# Reshaping a helical minibinder against a YgiT-type zinc finger protein

The target is a YgiT-type zinc finger protein from a Candidatus Lokiarchaeota archaeon: MKVLYIELDNLNLKCGICHSEVLDPSKVYQSEFLFIPICEHCDTIFTSNDKALVLNLLSIFGGYFRMFPSETYSIIEDIRKISKENLSIDNEKELEKINIKLLHNALLHGITPQEYILKLKVLI

The starting design is an 82-residue minibinder: MSEEEEEEEKKKMQAELDKLESIFEELQKLLDEMQEKLKKGMTKEEAQEFMKELKELFKAAMKARGKVIIFLIKREEKKGKQ

Predicted structure:
């Protein structure tokens, strides 16, 4: 079982989608990188694929986690790592995966979506 | 490789970033609206309609961002060949 607990021991458990209090912590969304509690209602009304997307978007735009110093984050290096996986803008599913991964890594460095755009503007 | 061509490409990429910025603002508003509605009770059908809008906005955002990323990768490759 690969469960990554980061700062969860110090928090009241809140649903990663609606932010309501979670009374039964056995209901969680678990991915390769994220362990996020979800309430039973949100688990019921979203499909499995939709849960993954909405949790990723809310994590990115909500700024739930910071694991690494923002000073070490480089967009160019991040792109280089992922481009070794044959980046393709024409494949919508692959593009979606790549962009979620990039935004997620930025989040892990505490980079908000707005900060990300500013960093791209400087690189142009 | 002319200065004029490079400057025009930078303007195109800046336009894509302006578009991306607007889309990210819409995504943030939509996600906030979804969370407020979830607190008041949302049906599965309402969630499906919400996700349709989220997916369309996210796809447009990732397409614009993808163009900028490709531009940066190609420019970095040119620097490495000098």
């Amino acid at each position: 079982m690969k469960v990554l607990y980061i700062e969860l021991d110090n928090l009241n458990l809140k649903c990663g989608i609606c932010h309501s209090e979670v009374l039964d912590p056995s209901k969680v969304y678990q991915s390769e990188f994220l362990f996020i509690p979800i309430c039973e209602h949100c688990d019921t009304i979203f499909t499995s694929n939709d849960k993954a997307l909405v949790l990723n978007l809310l994590s990115i735009f909500g700024g739930y986690f910071r694991m690494f110093p923002s000073e070490t984050y480089s967009i160019i290096e991040d792109i280089r790592k992922i481009s070794k996986e044959n980046l393709s803008i024409d494949n919508e599913k692959e593009l979606e995966k790549i962009n979620i991964k990039l935004l997620h890594n930025a989040l892990l460095h505490g980079i908000t979506p707005q900060e990300y755009i500013l960093k791209l503007k400087v690189l142009i | 490789m002319s200065e004029e061509e490079e400057e025009e490409e930078k303007k195109k990429m800046q336009a894509e970033l302006d578009k991306l910025e607007s889309i990210f603002e819409e995504l943030q508003k939509l996600l906030d609206e979804m969370q407020e509605k979830l607190k008041k009770g949302m049906t599965k059908e309402e969630a499906q309609e919400f996700m349709k809008e989220l997916k369309e906005l996210f796809k447009a955002a990732m397409k614009a961002r993808g163009k900028v990323i490709i531009f940066l990768i190609k420019r970095e490759e040119k620097k490495g060949k000098q």

The binder lays two helices across a long, mostly helical site. At one end, target Ile17, Cys18, Cys42, Ile45 and Phe46 receive the region around the binder's connecting loop. Target Leu53, Val54, Leu57, Leu58 and Phe61 form a hydrophobic middle, and Ile117, Leu120 and Ile124 continue that surface to the far end. Target Asp50, Arg80 and Lys121 offer charged partners.

All structures and binding outcomes here are computational estimates, and none has been measured. Each mutant is made from, and compared with, the baseline, meaning the best design so far.

## 1. L38M

L38M is predicted to strengthen binding. Near the end of helix 1, binder Leu38 rests against target Ile17, Cys18, Cys42 and Phe46. Methionine keeps only Cys18 and Phe46 in this model, while binder Leu54 gains target Val54 and binder Arg75 gains target Ile124. A flexible, unbranched chain may settle more comfortably here, although the local contacts do not explain the gain. This mutant becomes the baseline.

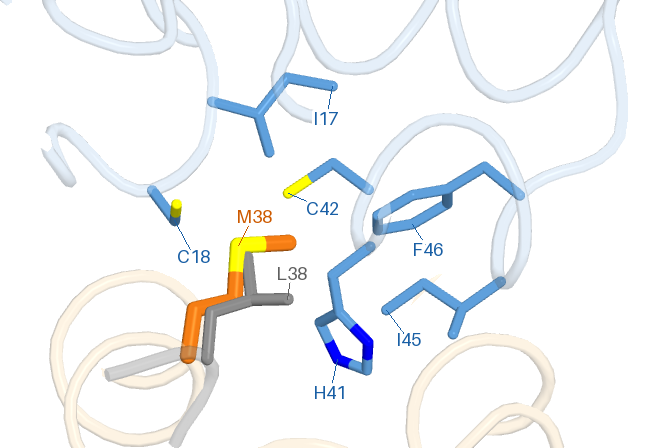
L38M, with the old side chain in gray, the new one in orange, and target Ile17, Cys18, His41, Cys42, Ile45 and Phe46 in blue. Here and below, any dashes link polar atoms that lie close in one sampled model; the discussion ignores those that don't recur across predictions.

## 2. Q35T and M62A

Together, Q35T and M62A are predicted to be harmless, with no clear gain, so the baseline stays. Binder Gln35 hydrogen-bonds to the backbone of target Ile17 and leans on Leu58; threonine only grazes target His19 and Leu58. On helix 2, Ala62 gives up methionine's packing against target Glu96 and Asn99, while its backbone bonds to Asn99. Either both losses are tolerable or the substitutions offset each other.

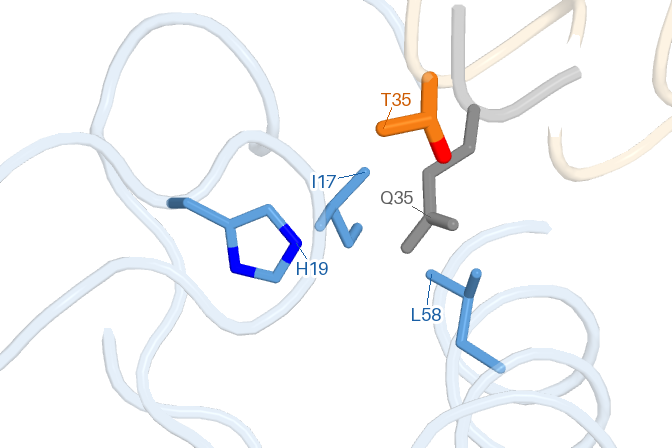
Q35T beside target Ile17, His19 and Leu58.

## 3. Q28W and L31N

With Q28W and L31N, the modelled interface deteriorates sharply. In the middle of helix 1, binder Leu31 nestles among target Leu57, Leu58 and Phe61, and binder Gln28 also meets Phe61. The mutant sits differently on the target, with both new side chains merely brushing the area around target Asn49. Polar asparagine probably suits the hydrophobic patch poorly, though the bulky tryptophan could also displace the helix.

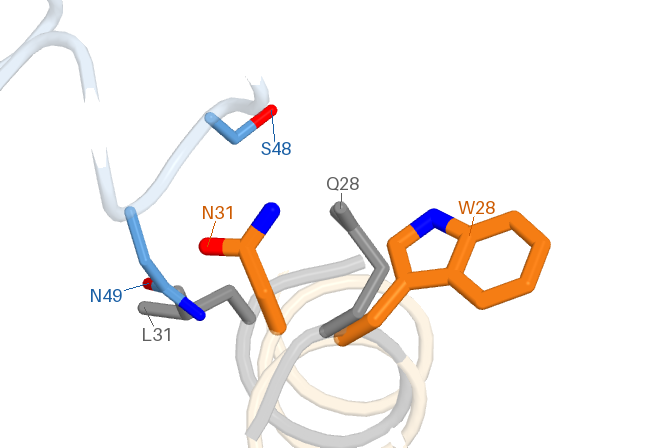
L31N and Q28W near target Ser48 and Asn49, with the baseline binder superimposed on the mutant.

## 4. D18N and L54M

The mutant carrying D18N and L54M ranks lower. Neutral asparagine cannot keep the salt bridge between binder Asp18 and target Lys121. On helix 2, binder Leu54 touches target Val54 and Leu57, whereas methionine retains only Leu57. The lost charge pair is a plausible cause, but the two substitutions cannot be separated.

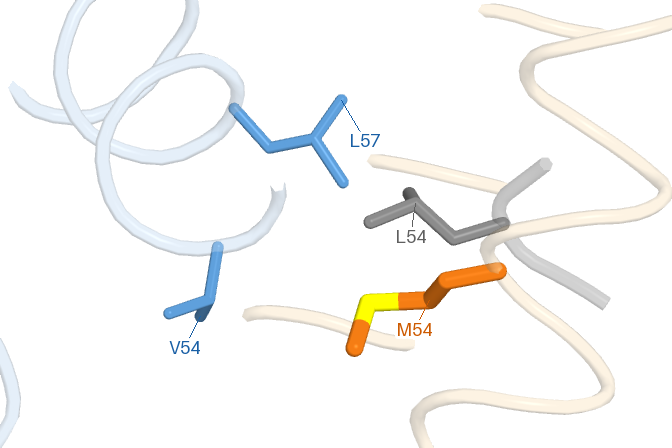
L54M with target Val54 and Leu57.

## 5. L17I and L54W

Combining L17I with L54W is expected to reduce affinity. On helix 1, binder Leu17 fits against target Leu120, Lys121 and Ile124; isoleucine keeps these and adds Ile117. Binder Trp54 likewise keeps leucine's partners and adds target Leu58. Yet the salt bridge from binder Asp18 to target Lys121 disappears. The new shapes may win their extra contacts at the expense of their neighbours' fit.

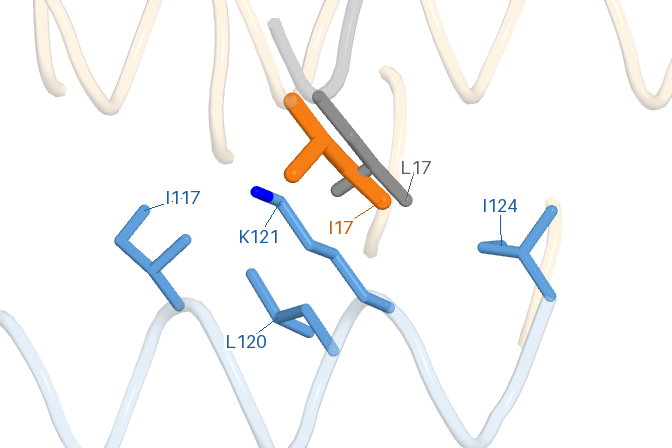
L17I among target Ile117, Leu120, Lys121 and Ile124.

## 6. E76K

E76K is predicted to weaken binding. Binder Glu76, late in helix 2, forms a salt bridge with target Arg80. Lysine removes that attraction and puts a positive charge beside the arginine. With no contact changes elsewhere, electrostatics is the likely explanation.

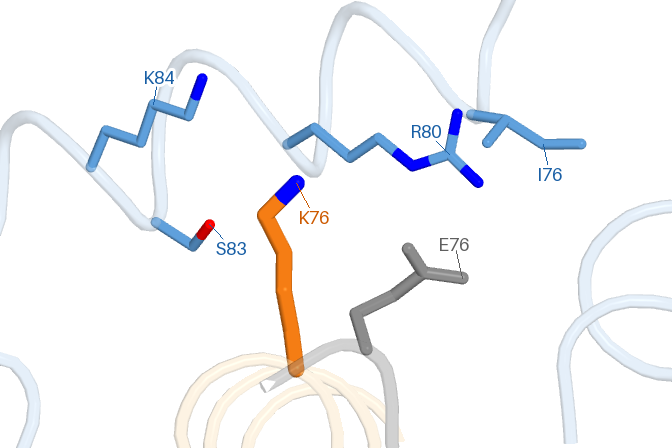
E76K with target Ile76, Arg80, Ser83 and Lys84.

## 7. L17M

A large loss of affinity is predicted for L17M. Methionine still meets target Leu120 and Lys121 but trades Ile124 for Ile117. Binder Leu20 meanwhile loses target Ile117, and the salt bridge between binder Lys59 and target Glu92 opens. Since methionine is also hydrophobic, the position appears to depend on leucine's particular shape.

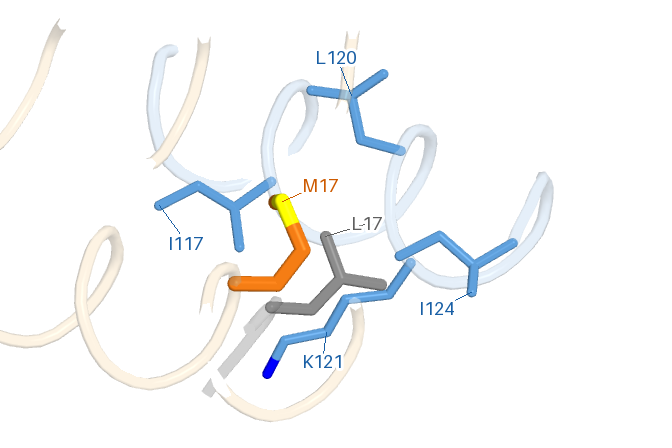
L17M against target Ile117, Leu120, Lys121 and Ile124.

## 8. L31I

L31I ranks below the baseline. Isoleucine meets the same target residues as leucine, namely Leu57, Leu58 and Phe61, so the immediate partners offer no explanation. Branching closer to the backbone makes isoleucine less favourable in a helix and may subtly alter the packing. Further away, binder Phe24 loses target Leu103 and binder Phe58 loses target Glu96.

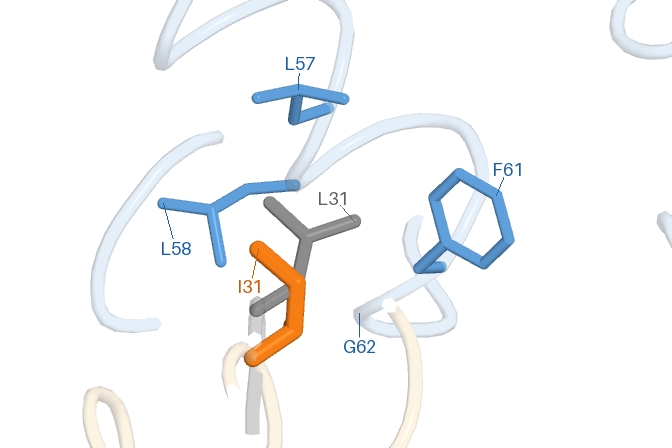
L31I with target Leu57, Leu58, Phe61 and Gly62.

## 9. Q14L and Q35H

The pair Q14L and Q35H is predicted to be harmful. Early in helix 1, binder Gln14 hardly reaches target Lys121, while leucine lies against both Lys121 and Ile124. Binder His35 contacts and hydrogen-bonds to target His19, abandoning glutamine's hold on the target's Ile17 backbone and Leu58. Binder Leu17 also loses target Ile124, so the new contacts may be displacing more useful ones.

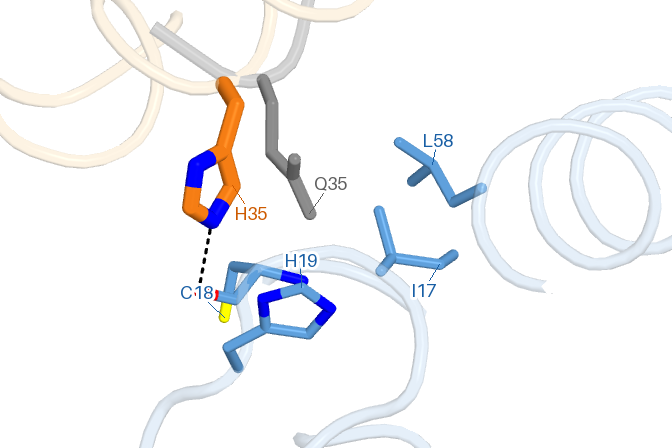
Q35H near target Ile17, Cys18, His19 and Leu58.

## 10. Q35V

On its own, Q35V is expected to reduce affinity. Valine's short, nonpolar side chain cannot bond to the backbone of target Ile17 and only skims Ile17, His19 and Leu58. That bond may not be the whole story, because threonine also lost it in mutant 2 without a net penalty. Threonine's hydroxyl may suit this partly polar spot better, or M62A may have compensated.

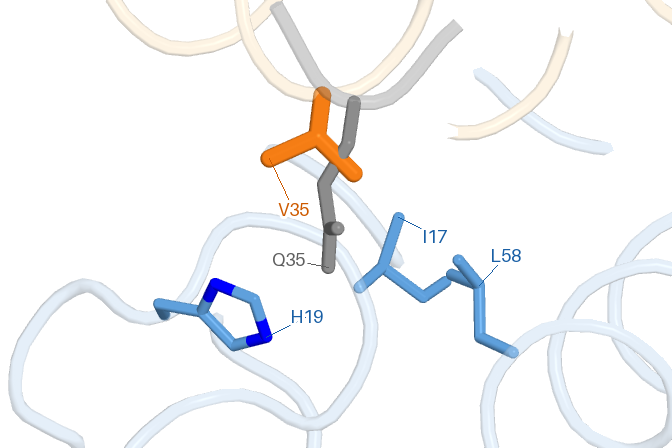
Q35V beside target Ile17, His19 and Leu58.

## 11. L54Y and R75V

When L54Y and R75V are combined, the modelled interface deteriorates. Binder Tyr54 swaps target Val54 for Leu53, keeps Leu57, and hydrogen-bonds to the backbone of both leucines. Further along helix 2, binder Arg75 bonds to the backbone of target Leu123 and lies against Ile124, whereas valine makes no lasting contact. Losing arginine's reach may outweigh the new bonds, or the tyrosine may itself fit poorly.

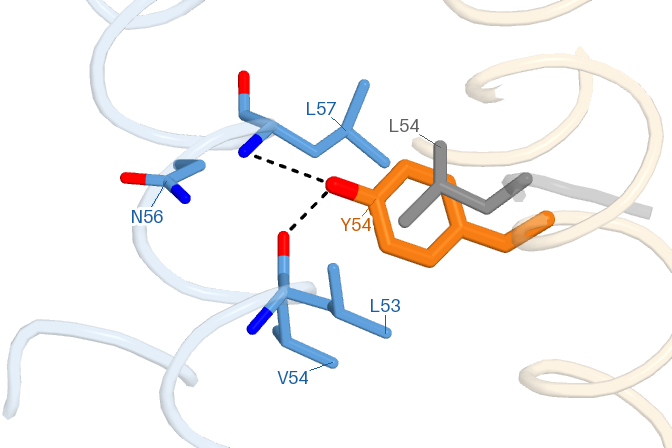
L54Y with target Leu53, Val54, Asn56 and Leu57.

## 12. R65N

R65N leaves predicted binding about the same and is not carried forward. Binder Arg65, on helix 2, hydrogen-bonds to target Asn99 and Tyr116 and presses against them and Leu102. Asparagine preserves all of this except the Leu102 contact. Hydrogen bonding therefore seems to be enough here, without arginine's length or charge.

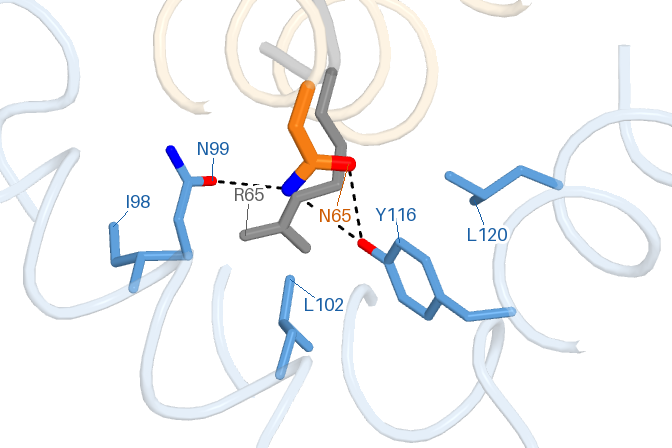
R65N among target Ile98, Asn99, Leu102, Tyr116 and Leu120.

## 13. F58T and R75E

F58T together with R75E is predicted to weaken binding. From the middle of helix 2, binder Phe58 spans target Leu53, Leu57, Glu96, Asn99 and Ile100; the much smaller threonine reaches only Leu53. Binder Glu75 cannot donate arginine's hydrogen bond to the backbone of target Leu123 and also lets go of Ile124. Either loss could account for the result.

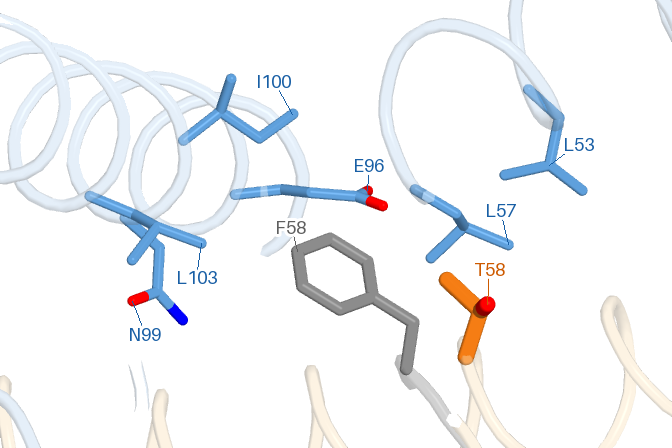
F58T with target Leu53, Leu57, Glu96, Asn99, Ile100 and Leu103.

## 14. L17Y

L17Y ranks far lower than the baseline. The mutant cannot be placed reliably on the target, so there are no new contacts to interpret. A large, rigid ring with a polar tip probably does not fit where binder Leu17 meets target Leu120, Lys121 and Ile124.

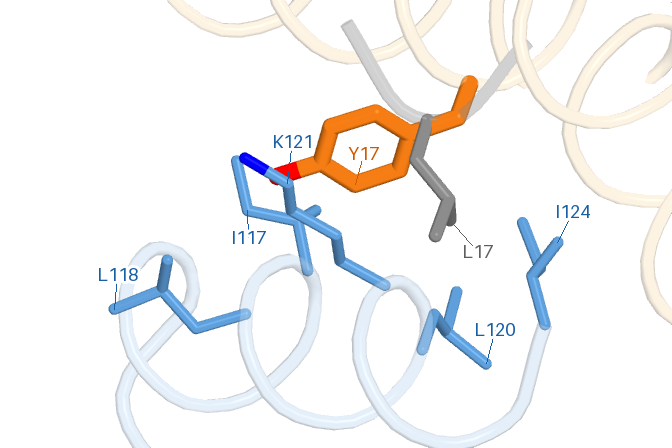
L17Y with target Ile117, Leu118, Leu120, Lys121 and Ile124.

## 15. K59I and I69V

Lower affinity is expected from K59I and I69V, both on helix 2. Binder Lys59 pairs with target Glu92, and isoleucine removes that salt bridge without finding another partner. Shortening binder Ile69 to valine moves its contact from target Ile79 to Leu102, which binder Arg65 now loses. The missing charge pair is a reasonable suspect, though the repacking may contribute.

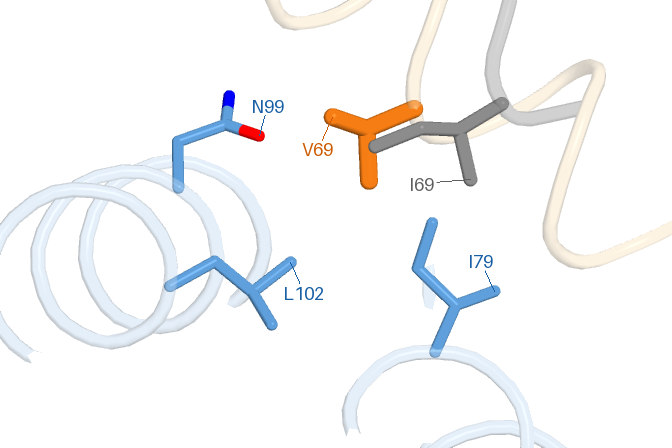
I69V near target Ile79, Asn99 and Leu102.

## 16. D18N and A47L

D18N with A47L is predicted to be very harmful. Binder Asn18 again forfeits the salt bridge to target Lys121. Early in helix 2, binder Ala47 tucks against target Ile45 and Phe46; leucine keeps only Phe46, and the backbone bond from binder Met42 to target His41 is lost. The drop is larger than in mutant 4, which shares D18N, suggesting that leucine crowds this close approach.

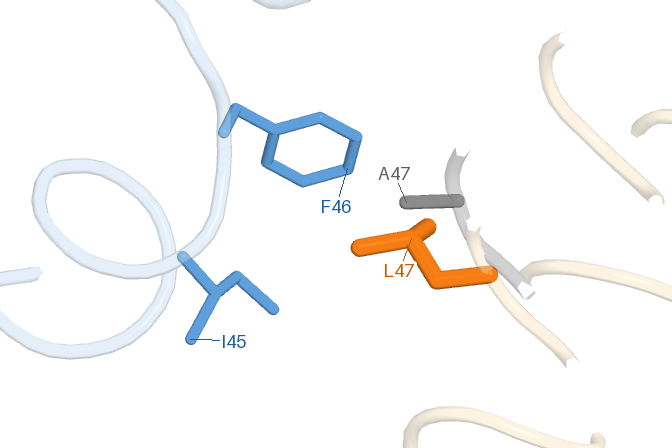
A47L against target Ile45 and Phe46.

## 17. A47D and K55A

The modelled interface deteriorates severely with A47D and K55A. Binder Asp47 loses alanine's contacts with target Ile45 and Phe46, and binder Ala55 loses lysine's salt bridge to target Asp50. The whole binder moves, separating its Phe24 from target Phe61 and its Asp18 from target Lys121. A carboxylate facing hydrophobic residues is probably costly, but its share cannot be distinguished from that of the missing lysine.

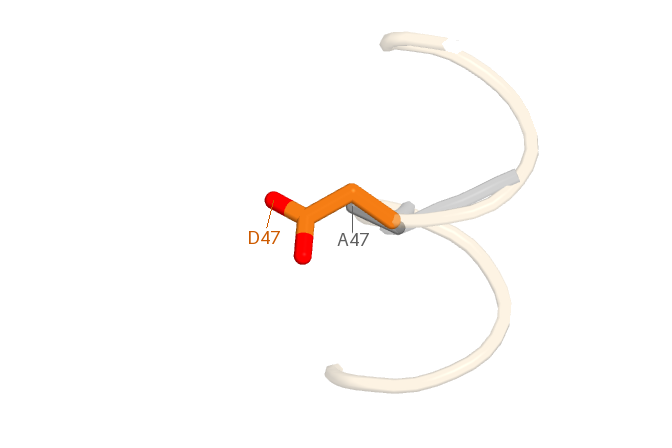
A47D, with the baseline binder superimposed on the mutant.

## 18. F24W and K39R

F24W and K39R are together expected to enhance affinity. On helix 1, binder Trp24 keeps phenylalanine's partners, target Phe61, Leu103, Pro113 and Ile117. Neither lysine nor arginine at binder position 39 engages the target consistently. Elsewhere, binder Arg65 gains target Leu103 and binder Val68 gains target Leu120, while some packing nearer the loop is lost. The larger ring plausibly fills its hydrophobic site better, although no mutant tests it alone. Both substitutions join L38M in the baseline.

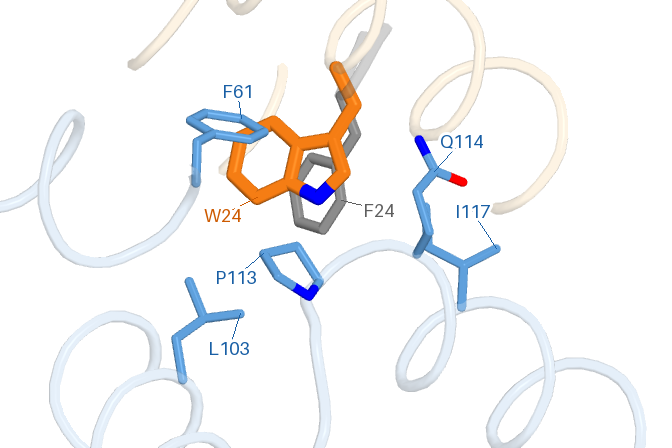
F24W among target Phe61, Leu103, Pro113, Gln114 and Ile117.

## 19. L17E

L17E is predicted to weaken binding greatly. As with tyrosine, no trustworthy bound arrangement emerges. Glutamate would bring a charge into the largely nonpolar space that binder Leu17 occupies between target Leu120, Lys121 and Ile124. The nearby lysine apparently cannot make up for that.

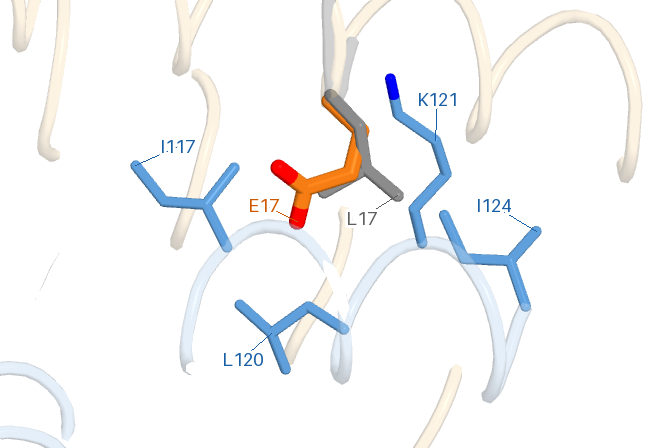
L17E with target Ile117, Leu120, Lys121 and Ile124.

## What this target wants from a binder

The best design overall ranks higher than the start and carries F24W, L38M and K39R: MSEEEEEEEKKKMQAELDKLESIWEELQKLLDEMQEKMRKGMTKEEAQEFMKELKELFKAAMKARGKVIIFLIKREEKKGKQ

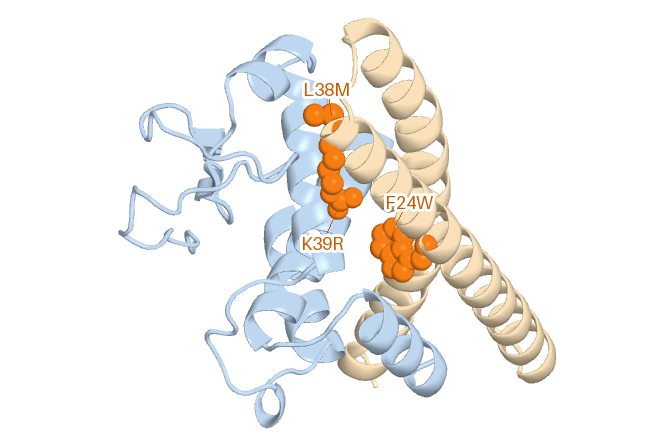
The final complex, with the target in pale blue, the binder in pale orange, and side chains that differ from the start as orange spheres.

The predictions favor a closely fitted hydrophobic face on binder helix 1. Leucine at position 17, against target Leu120, Lys121 and Ile124, is the clearest preference, since methionine, tyrosine and glutamate each rank far lower. Leucine is also preferred to isoleucine at position 31, facing target Leu57, Leu58 and Phe61. Methionine at 38, beside target Cys18 and Phe46, is the only predicted gain traced to a single substitution. Tryptophan at 24 is favored in company with Arg39.

On binder helix 2, the favored pattern is a small Ala47 against target Ile45 and Phe46, a medium-sized Leu54, and an aromatic Phe58 spanning the site, although this evidence comes from paired substitutions.

Around that core, the predictions favor complementary polar groups. Binder Glu76 opposite target Arg80 has the most direct support. Paired substitutions also argue for keeping binder Asp18, Lys55 and Lys59 opposite target Lys121, Asp50 and Glu92, respectively, and binder Arg75 at the backbone of target Leu123. Binder position 65 accepts arginine or asparagine, while position 35 does well with glutamine and tolerates threonine alongside M62A.

The changes to avoid, by these predictions, are polar or charged groups on the hydrophobic face, extra bulk at binder positions 17 and 47, and broken or reversed charge pairs. Even a conservative swap needs care in the core, where shape appears to matter as much as hydrophobicity.